Scientist: The target is a transglycosylase from Eubacteriales, or possibly one domain of it: MEKKFNEEVYRNGSEVVCDACGSVIKHINVKARIIARQAEGFNVTEQYFACQECGKKYTVMIVDHEMQFLIQKRQQVERQIKLHRQIRSRAQTIQRLVTKIEKIKKQQEERMIMLKEQYKEEIES

The starting minibinder is: GEEIEIEISISSEMSDEEIFESLMKLFLIPKESFEEVKKEFEEIKKNFGEDKSDKEKLEMIIRFMSDKSNVSPKWLRQNNPNILKILLRIFSSQ

Modelled complex:
């Protein structure tokens, strides 16, 4: 059932192969585009690349307003963890922040799945 | 917006270091963290000798990238098979 991901492609080490047409992809140009707009002028943005031979598109990331907020909040907490480690704060203080990061990561994952489903048609167009 | 035309090139003609830096940009890793992330990646690479299976290496890479970026392990596995293949190649290179 599962595709064998870990076989000859990675063992030969140097090339990405398109899984639609079998071509070697020597250049991967990752682009961003607006696929929708939200309230107050916020954009929903897709980052993607495509096979230059057959055109198959690969979506890398989808970012809306809430995802941007989660990204920024996570970065703030990561900076706090770095500071607290530098000043050797108590392990309990650092653990609370680590738990907060884990919660934010889960929210990011849930949001990404929802955005992919919500904008499926825009992504495939 | 200015965000709609962000191009991040990844090609086989680039060095592995250049490719990894492009991937860090793609996954929204702060530029200030690039040197730290590169050091940690090299440490992981050195510490995984030939006694790890390729699946174990891939899981470590996915966890590493998701811990440093805004892409979850599930999303990374499902949406970016070509990016994962590049990461595995870079991680496995001498």
């Amino acid at each position: 059932m599962e595709k064998k991901f870990n076989e000859e492609v990675y063992r030969n080490g140097s090339e990405v192969v398109c899984d639609a047409c079998g071509s070697v992809i020597k250049h991967i140009n990752v682009k961003a585009r607006i696929i929708a707009r939200q309230a107050e002028g916020f954009n929903v943005t897709e980052q993607y690349f495509a096979c230059q031979e057959c055109g198959k598109k690969y979506t890398v990331m989808i970012v809306d307003h809430e995802m941007q907020f989660l990204i920024q909040k996570r970065q703030q907490v990561e900076r706090q963890i770095k500071l607290h480690r530098q000043i050797r704060s108590r392990a309990q203080t650092i653990q609370r922040l680590v738990t907060k990061i884990e919660k934010i990561k889960k929210q990011q994952e849930e949001r990404m799945i929802m955005l992919k489903e919500q904008y499926k048609e825009e992504i495939e167009s | 917006g200015e965000e709609i035309e962000i191009e991040i090139s990844i090609s086989s003609e680039m060095s592995d270091e250049e490719i990894f830096e492009s991937l860090m940009k793609l996954f929204l890793i702060p530029k200030e963290s690039f040197e730290e992330v590169k050091k940690e990646f090299e440490e992981i690479k050195k510490n995984f000798g030939e006694d790890k299976s390729d699946k174990e290496k891939l899981e470590m890479i996915i966890r590493f990238m998701s811990d440093k970026s805004n892409v979850s392990p599930k999303w990374l596995r499902q949406n970016n098979p070509n990016i994962l293949k590049i990461l595995l190649r870079i991680f496995s290179s001498q």

Where do they meet?

Colleague: The binder's first strand lies by target I28, while its helices and loops reach target F5 to V16, V60 to R74, and K105 to K116. However plausible, these structures and binding effects are computed, not measured. Every swap is in the binder, and each round is compared with the template, the best design so far.

Scientist: Loop residue N80 grazes target T59 and V60. Is N80→R harmful or helpful?

Colleague: Very harmful, the predictions say. No reliable pose emerges, perhaps because a long, charged arginine cannot fit there.

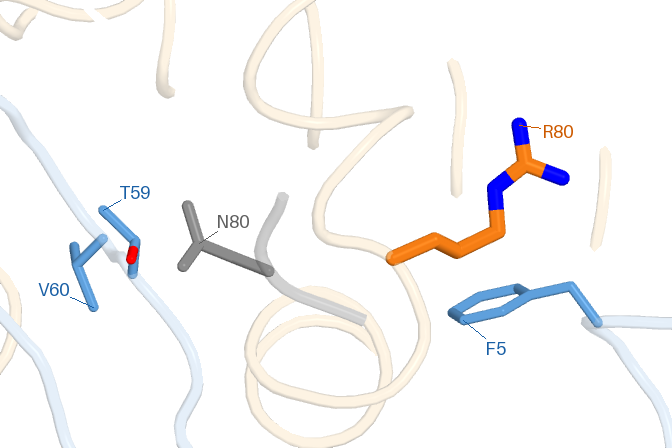
N80→R overlaid on the earlier pose near target F5, T59 and V60, with the old side chain gray, the new one orange and target residues blue. Each close-up shows one of several predicted models, with close polar atoms joined by dashes; only those that persist from model to model count as bonds in the text.

Scientist: Helical L84 has no lasting target contact. True or false: L84→K weakens binding.

Colleague: True, predicted binding falls sharply, leaving no trustworthy pose. Contacts don't explain it; the leucine may support the binder's own fold.

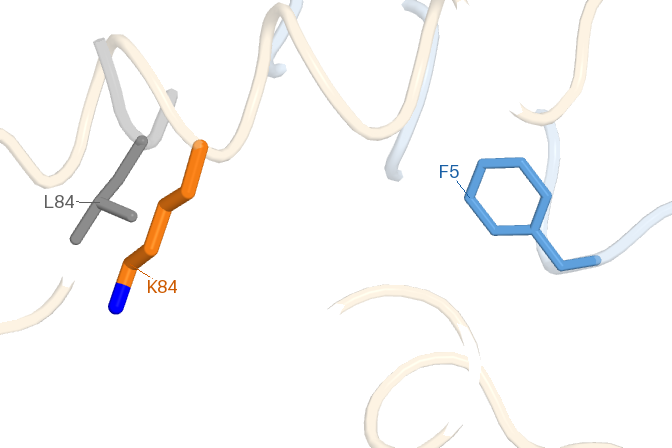
L84→K near target F5.

Scientist: Loop residue S12 brushes target S14. Is the S12→I variant tighter or looser?

Colleague: Tighter, as modelled, and it becomes the template. I12 rests against target K26, and their backbones hydrogen-bond. Isoleucine favors extended backbones, so it probably prolongs the neighboring strand's pairing.

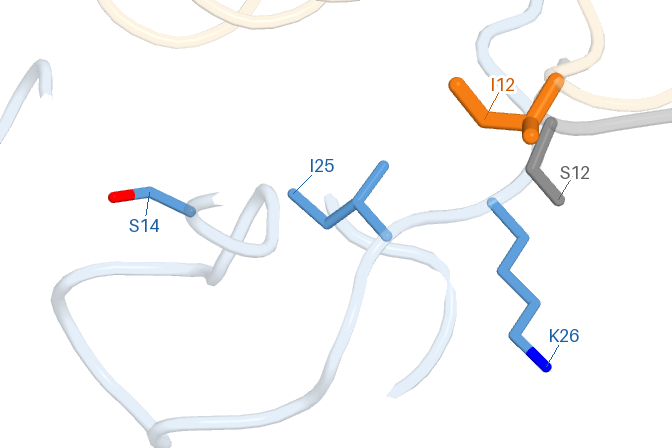
S12→I with target S14, I25 and K26.

Scientist: Helical D54 lies against target R11 and hydrogen-bonds to the backbone of target N12. Does D54→S preserve binding?

Colleague: No, predicted binding is reduced. Serine only skims target E7 and Y10, probably lacking the reach and charge that suit this arginine-bearing loop.

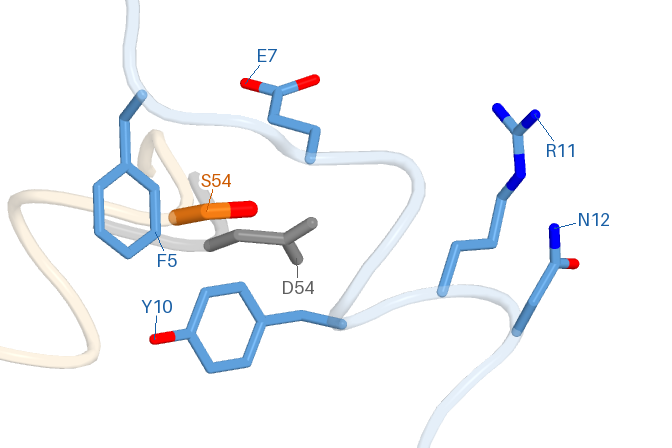
D54→S with target E7, Y10, R11 and N12.

Scientist: Helical K85 contacts target V9, Y10 and V16 and hydrogen-bonds to the backbone of target E15. Is K85→L better, worse or equivalent?

Colleague: Far worse in prediction, with no dependable pose. Leucine keeps hydrophobic bulk but lacks the amino group, which likely anchors the target's backbone.

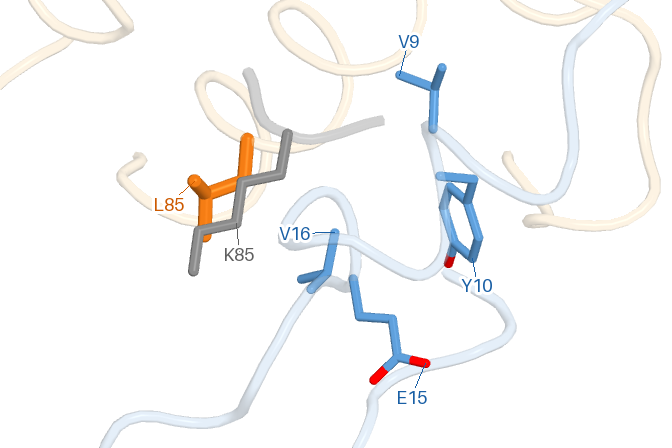
K85→L with target V9, Y10, E15 and V16.

Scientist: In the last two helices, K74 grazes target E109, and N82 sits against target V16, F49 and Y58. Do K74→R and N82→H together strengthen binding?

Colleague: Yes, stronger binding is predicted, and both enter the template. R74 leans on target I113, while H82 keeps the old contacts and hydrogen-bonds to the backbone of target V17. A polar ring may suit that aromatic patch, but either swap could be responsible.

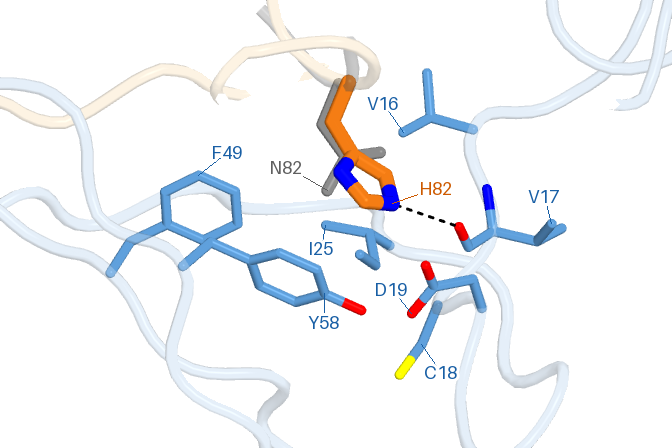
N82→H with target V16, V17, F49 and Y58.

Scientist: Strand residue I10 pairs backbones with target I28, and K85 hydrogen-bonds to target V9 and S14. Do I10→G and K85→E harm or help?

Colleague: They do great harm, apparently: the model finds no convincing pose. Glycine may loosen the strand, and glutamate cannot donate lysine's hydrogen bonds. Their effects aren't separable.

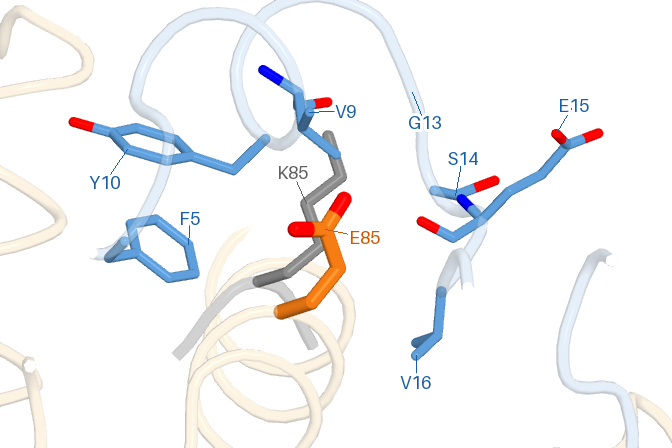
K85→E with target V9, Y10, S14, E15 and V16.

Scientist: Loop residue I6 skims target V30 to A32, loop residue N70 touches target I71 and hydrogen-bonds to target Q108, and helical Q78 has no steady partner. True or false: I6→L, N70→Q and Q78→E together weaken binding.

Colleague: False; predicted binding improves, and all three join the template. L6 settles on target A32, and E78 just reaches target K3. Q70 trades its hydrogen bond for packing across target M61, M67 and I71. Its extra length may suit that nonpolar patch, though no swap is isolated.

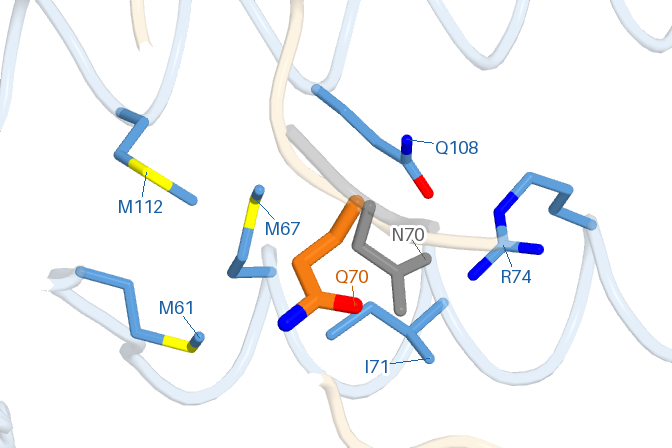
N70→Q with target M61, M67, I71 and Q108.

Scientist: Helical I86 lightly touches target V16 and I28. Is I86→L tighter or looser?

Colleague: Neither; predicted affinity matches the template, which stays. Leucine packs against target I28, but one similar hydrophobe seems as good as the other.

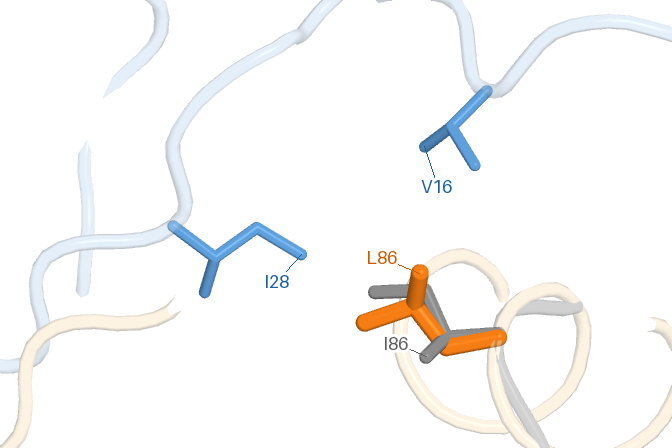
I86→L with target V16 and I28.

Scientist: I12 pairs with target K26, helical L58 covers target F5 and Y10, and K85 bonds to the backbone of target V9, R11 and S14. Is binding preserved with I12→D, L58→K and K85→F?

Colleague: No, it's greatly reduced in the model. D12 loses the pairing, K58 exchanges aromatic contacts for a salt bridge with target E7, and F85 packs along the loop without hydrogen bonds. Any of these losses could matter.

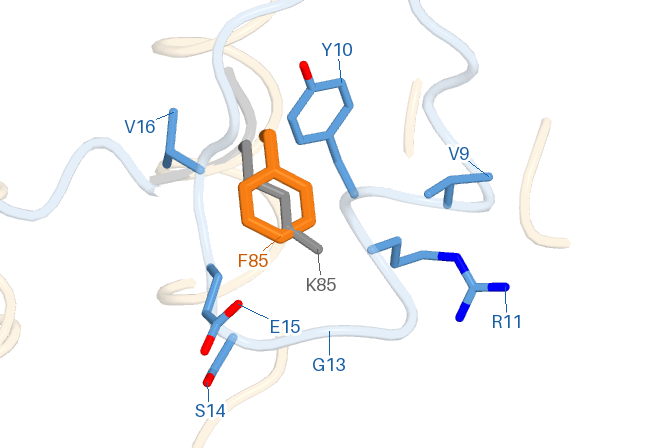
K85→F with target V9, Y10, R11, S14 and V16.

Scientist: Loop residue I4 pairs with target A32 and touches target I34 and T45. Strand residue S11 meets target H27, and helical L26 meets target V30 and V60. How do you rate I4→E, S11→D and L26→I?

Colleague: Equivalent, by prediction, so none is kept. E4 loses its pairing but hydrogen-bonds to target Y48, and D11 bonds to target H27. I26 leaves target V60, while its backbone bonds to target Q47. Gains may offset losses.

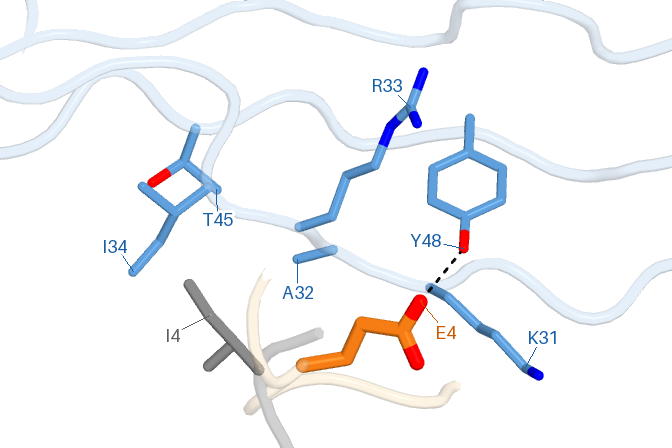
I4→E with target A32, I34, T45 and Y48.

Scientist: With S11 on target H27 and L58 on target F5 and Y10, do S11→W and L58→W bring stronger binding?

Colleague: No, predicted binding weakens. The tryptophans keep the same partners, but binder S9 and D54 lose hydrogen bonds to target N29 and N12. Bulk at either position may displace its neighbors.

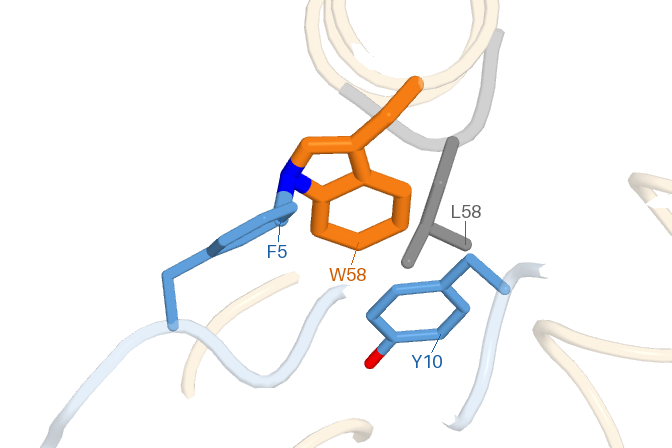
L58→W with target F5 and Y10.

Scientist: Take I4, on target A32, I34 and T45, and L26, on target V30 and V60. Are I4→E and L26→I harmful or helpful without the swap at S11?

Colleague: Neither, the model suggests, and the template stands. E4 retains the packing without the backbone pairing, and I26 again trades target V60 for Q47. Evidently S11→D made little difference.

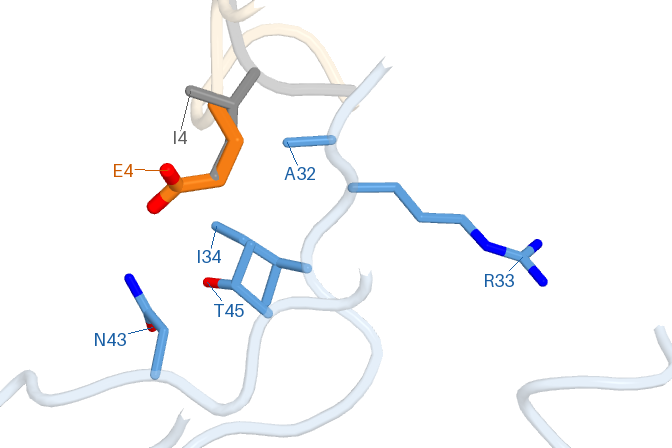
I4→E with target A32, I34 and T45.

Scientist: Helical F27 rests on target M61. True or false: F27→L binds less well than the template.

Colleague: True, in prediction. Leucine hardly reaches target M61, and binder Q70 loses that contact too. The broad ring probably fits against methionine better.

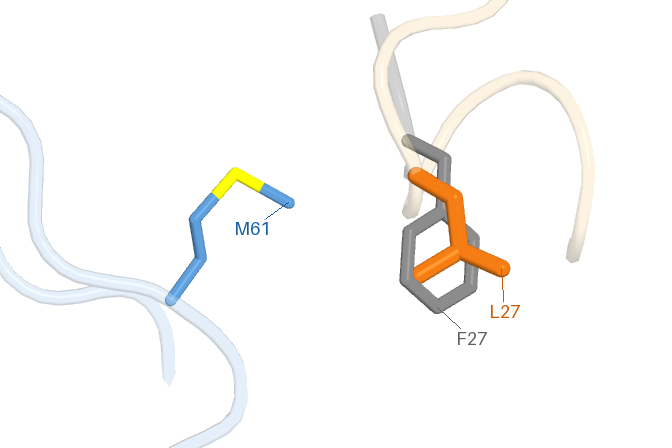
F27→L with target M61.

Scientist: Helical K55 touches target F5, and H82 sits on target V16, F49 and Y58, bonding to target V17. Is K55→E with H82→N tighter or looser?

Colleague: Looser, as computed. Both new residues keep those contacts, so the cause is unclear. Glutamate might be repelled by nearby target E7, or asparagine might fill the patch less well.

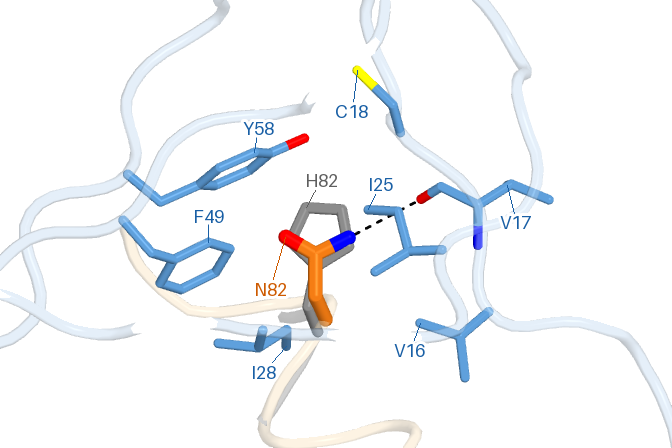
H82→N with target V16, V17, F49 and Y58.

Scientist: Helical S66 brushes target K105. Does binding survive S66→G?

Colleague: Yes, predicted binding is essentially preserved, and the template is unchanged. Glycine only skims target R74 and K105, so the hydroxyl probably contributes little.

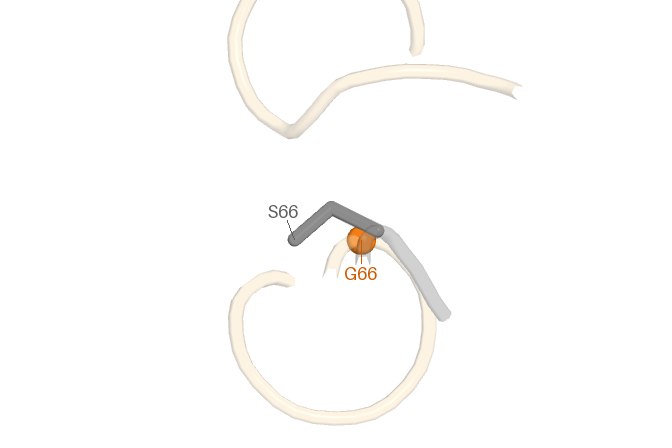
S66→G, with no target residue near enough to draw.

Scientist: In the loops, I4 lies on target A32, I34 and T45, S69 grazes target R74 and Q108, and S72 hydrogen-bonds to target E109. Are I4→M, S69→Q and S72→H better, worse or equivalent?

Colleague: Far worse, according to the prediction. M4 loses target T45, Q69 still skims target R74, and H72 keeps its bond. Elsewhere, binder F27 and W75 lose target M61 and I113, respectively. Larger residues may distort the loop before W75, but these modest changes don't establish a cause.

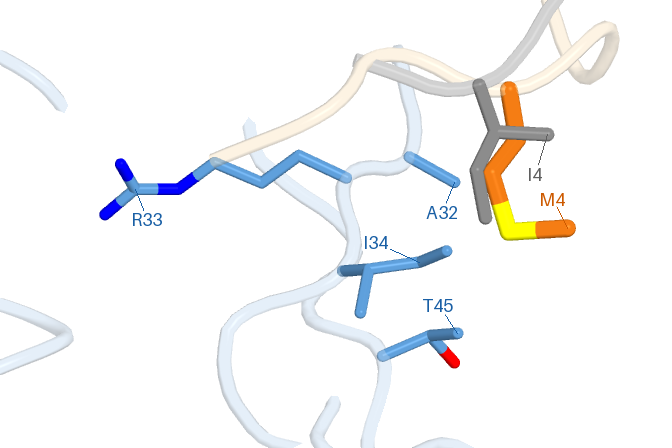
I4→M with target A32, I34 and T45.

Scientist: Which design comes out best?

Colleague: The round-eight template, predicted to bind far better than the start. It carries I6→L, S12→I, N70→Q, K74→R, Q78→E and N82→H: GEEIELEISISIEMSDEEIFESLMKLFLIPKESFEEVKKEFEEIKKNFGEDKSDKEKLEMIIRFMSDKSQVSPRWLRENNPHILKILLRIFSSQ

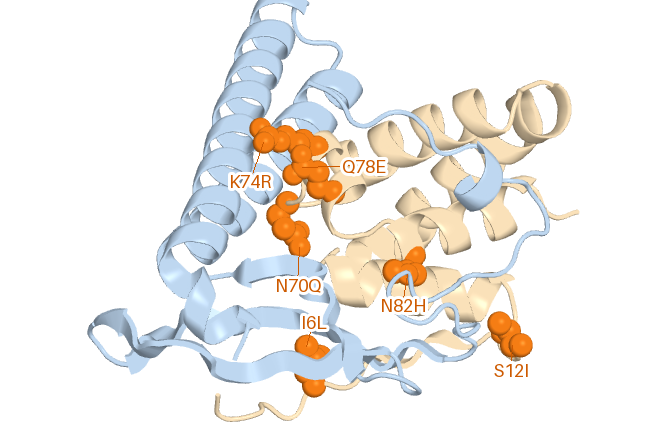
The final complex, with the target pale blue, the binder pale orange and side chains changed from the start as orange spheres.

Scientist: What does this target want from a binder?

Colleague: The predictions favor an extended segment pairing with the target's backbone from K26 to I34, with isoleucine at binder position 12. They favor binder K85 donating hydrogen bonds to the target's V9 to S14 stretch, D54 beside target R11 and N12, and aromatic F27 on target M61.

The best model also places binder L58 on target F5 and Y10, H82 against target F49 and Y58, and Q70 on target M67 and I71, though these choices were only tested in combinations. Binder W75, never swapped, packs against target M61, I62, M112, I113 and K116.

In the binder, the predictions argue against replacing K85, shortening D54 or F27, and putting arginine at 80 or lysine at 84. Even a residue with no steady target contact can matter. Positions 66 and 86 look more forgiving, accepting glycine and leucine respectively.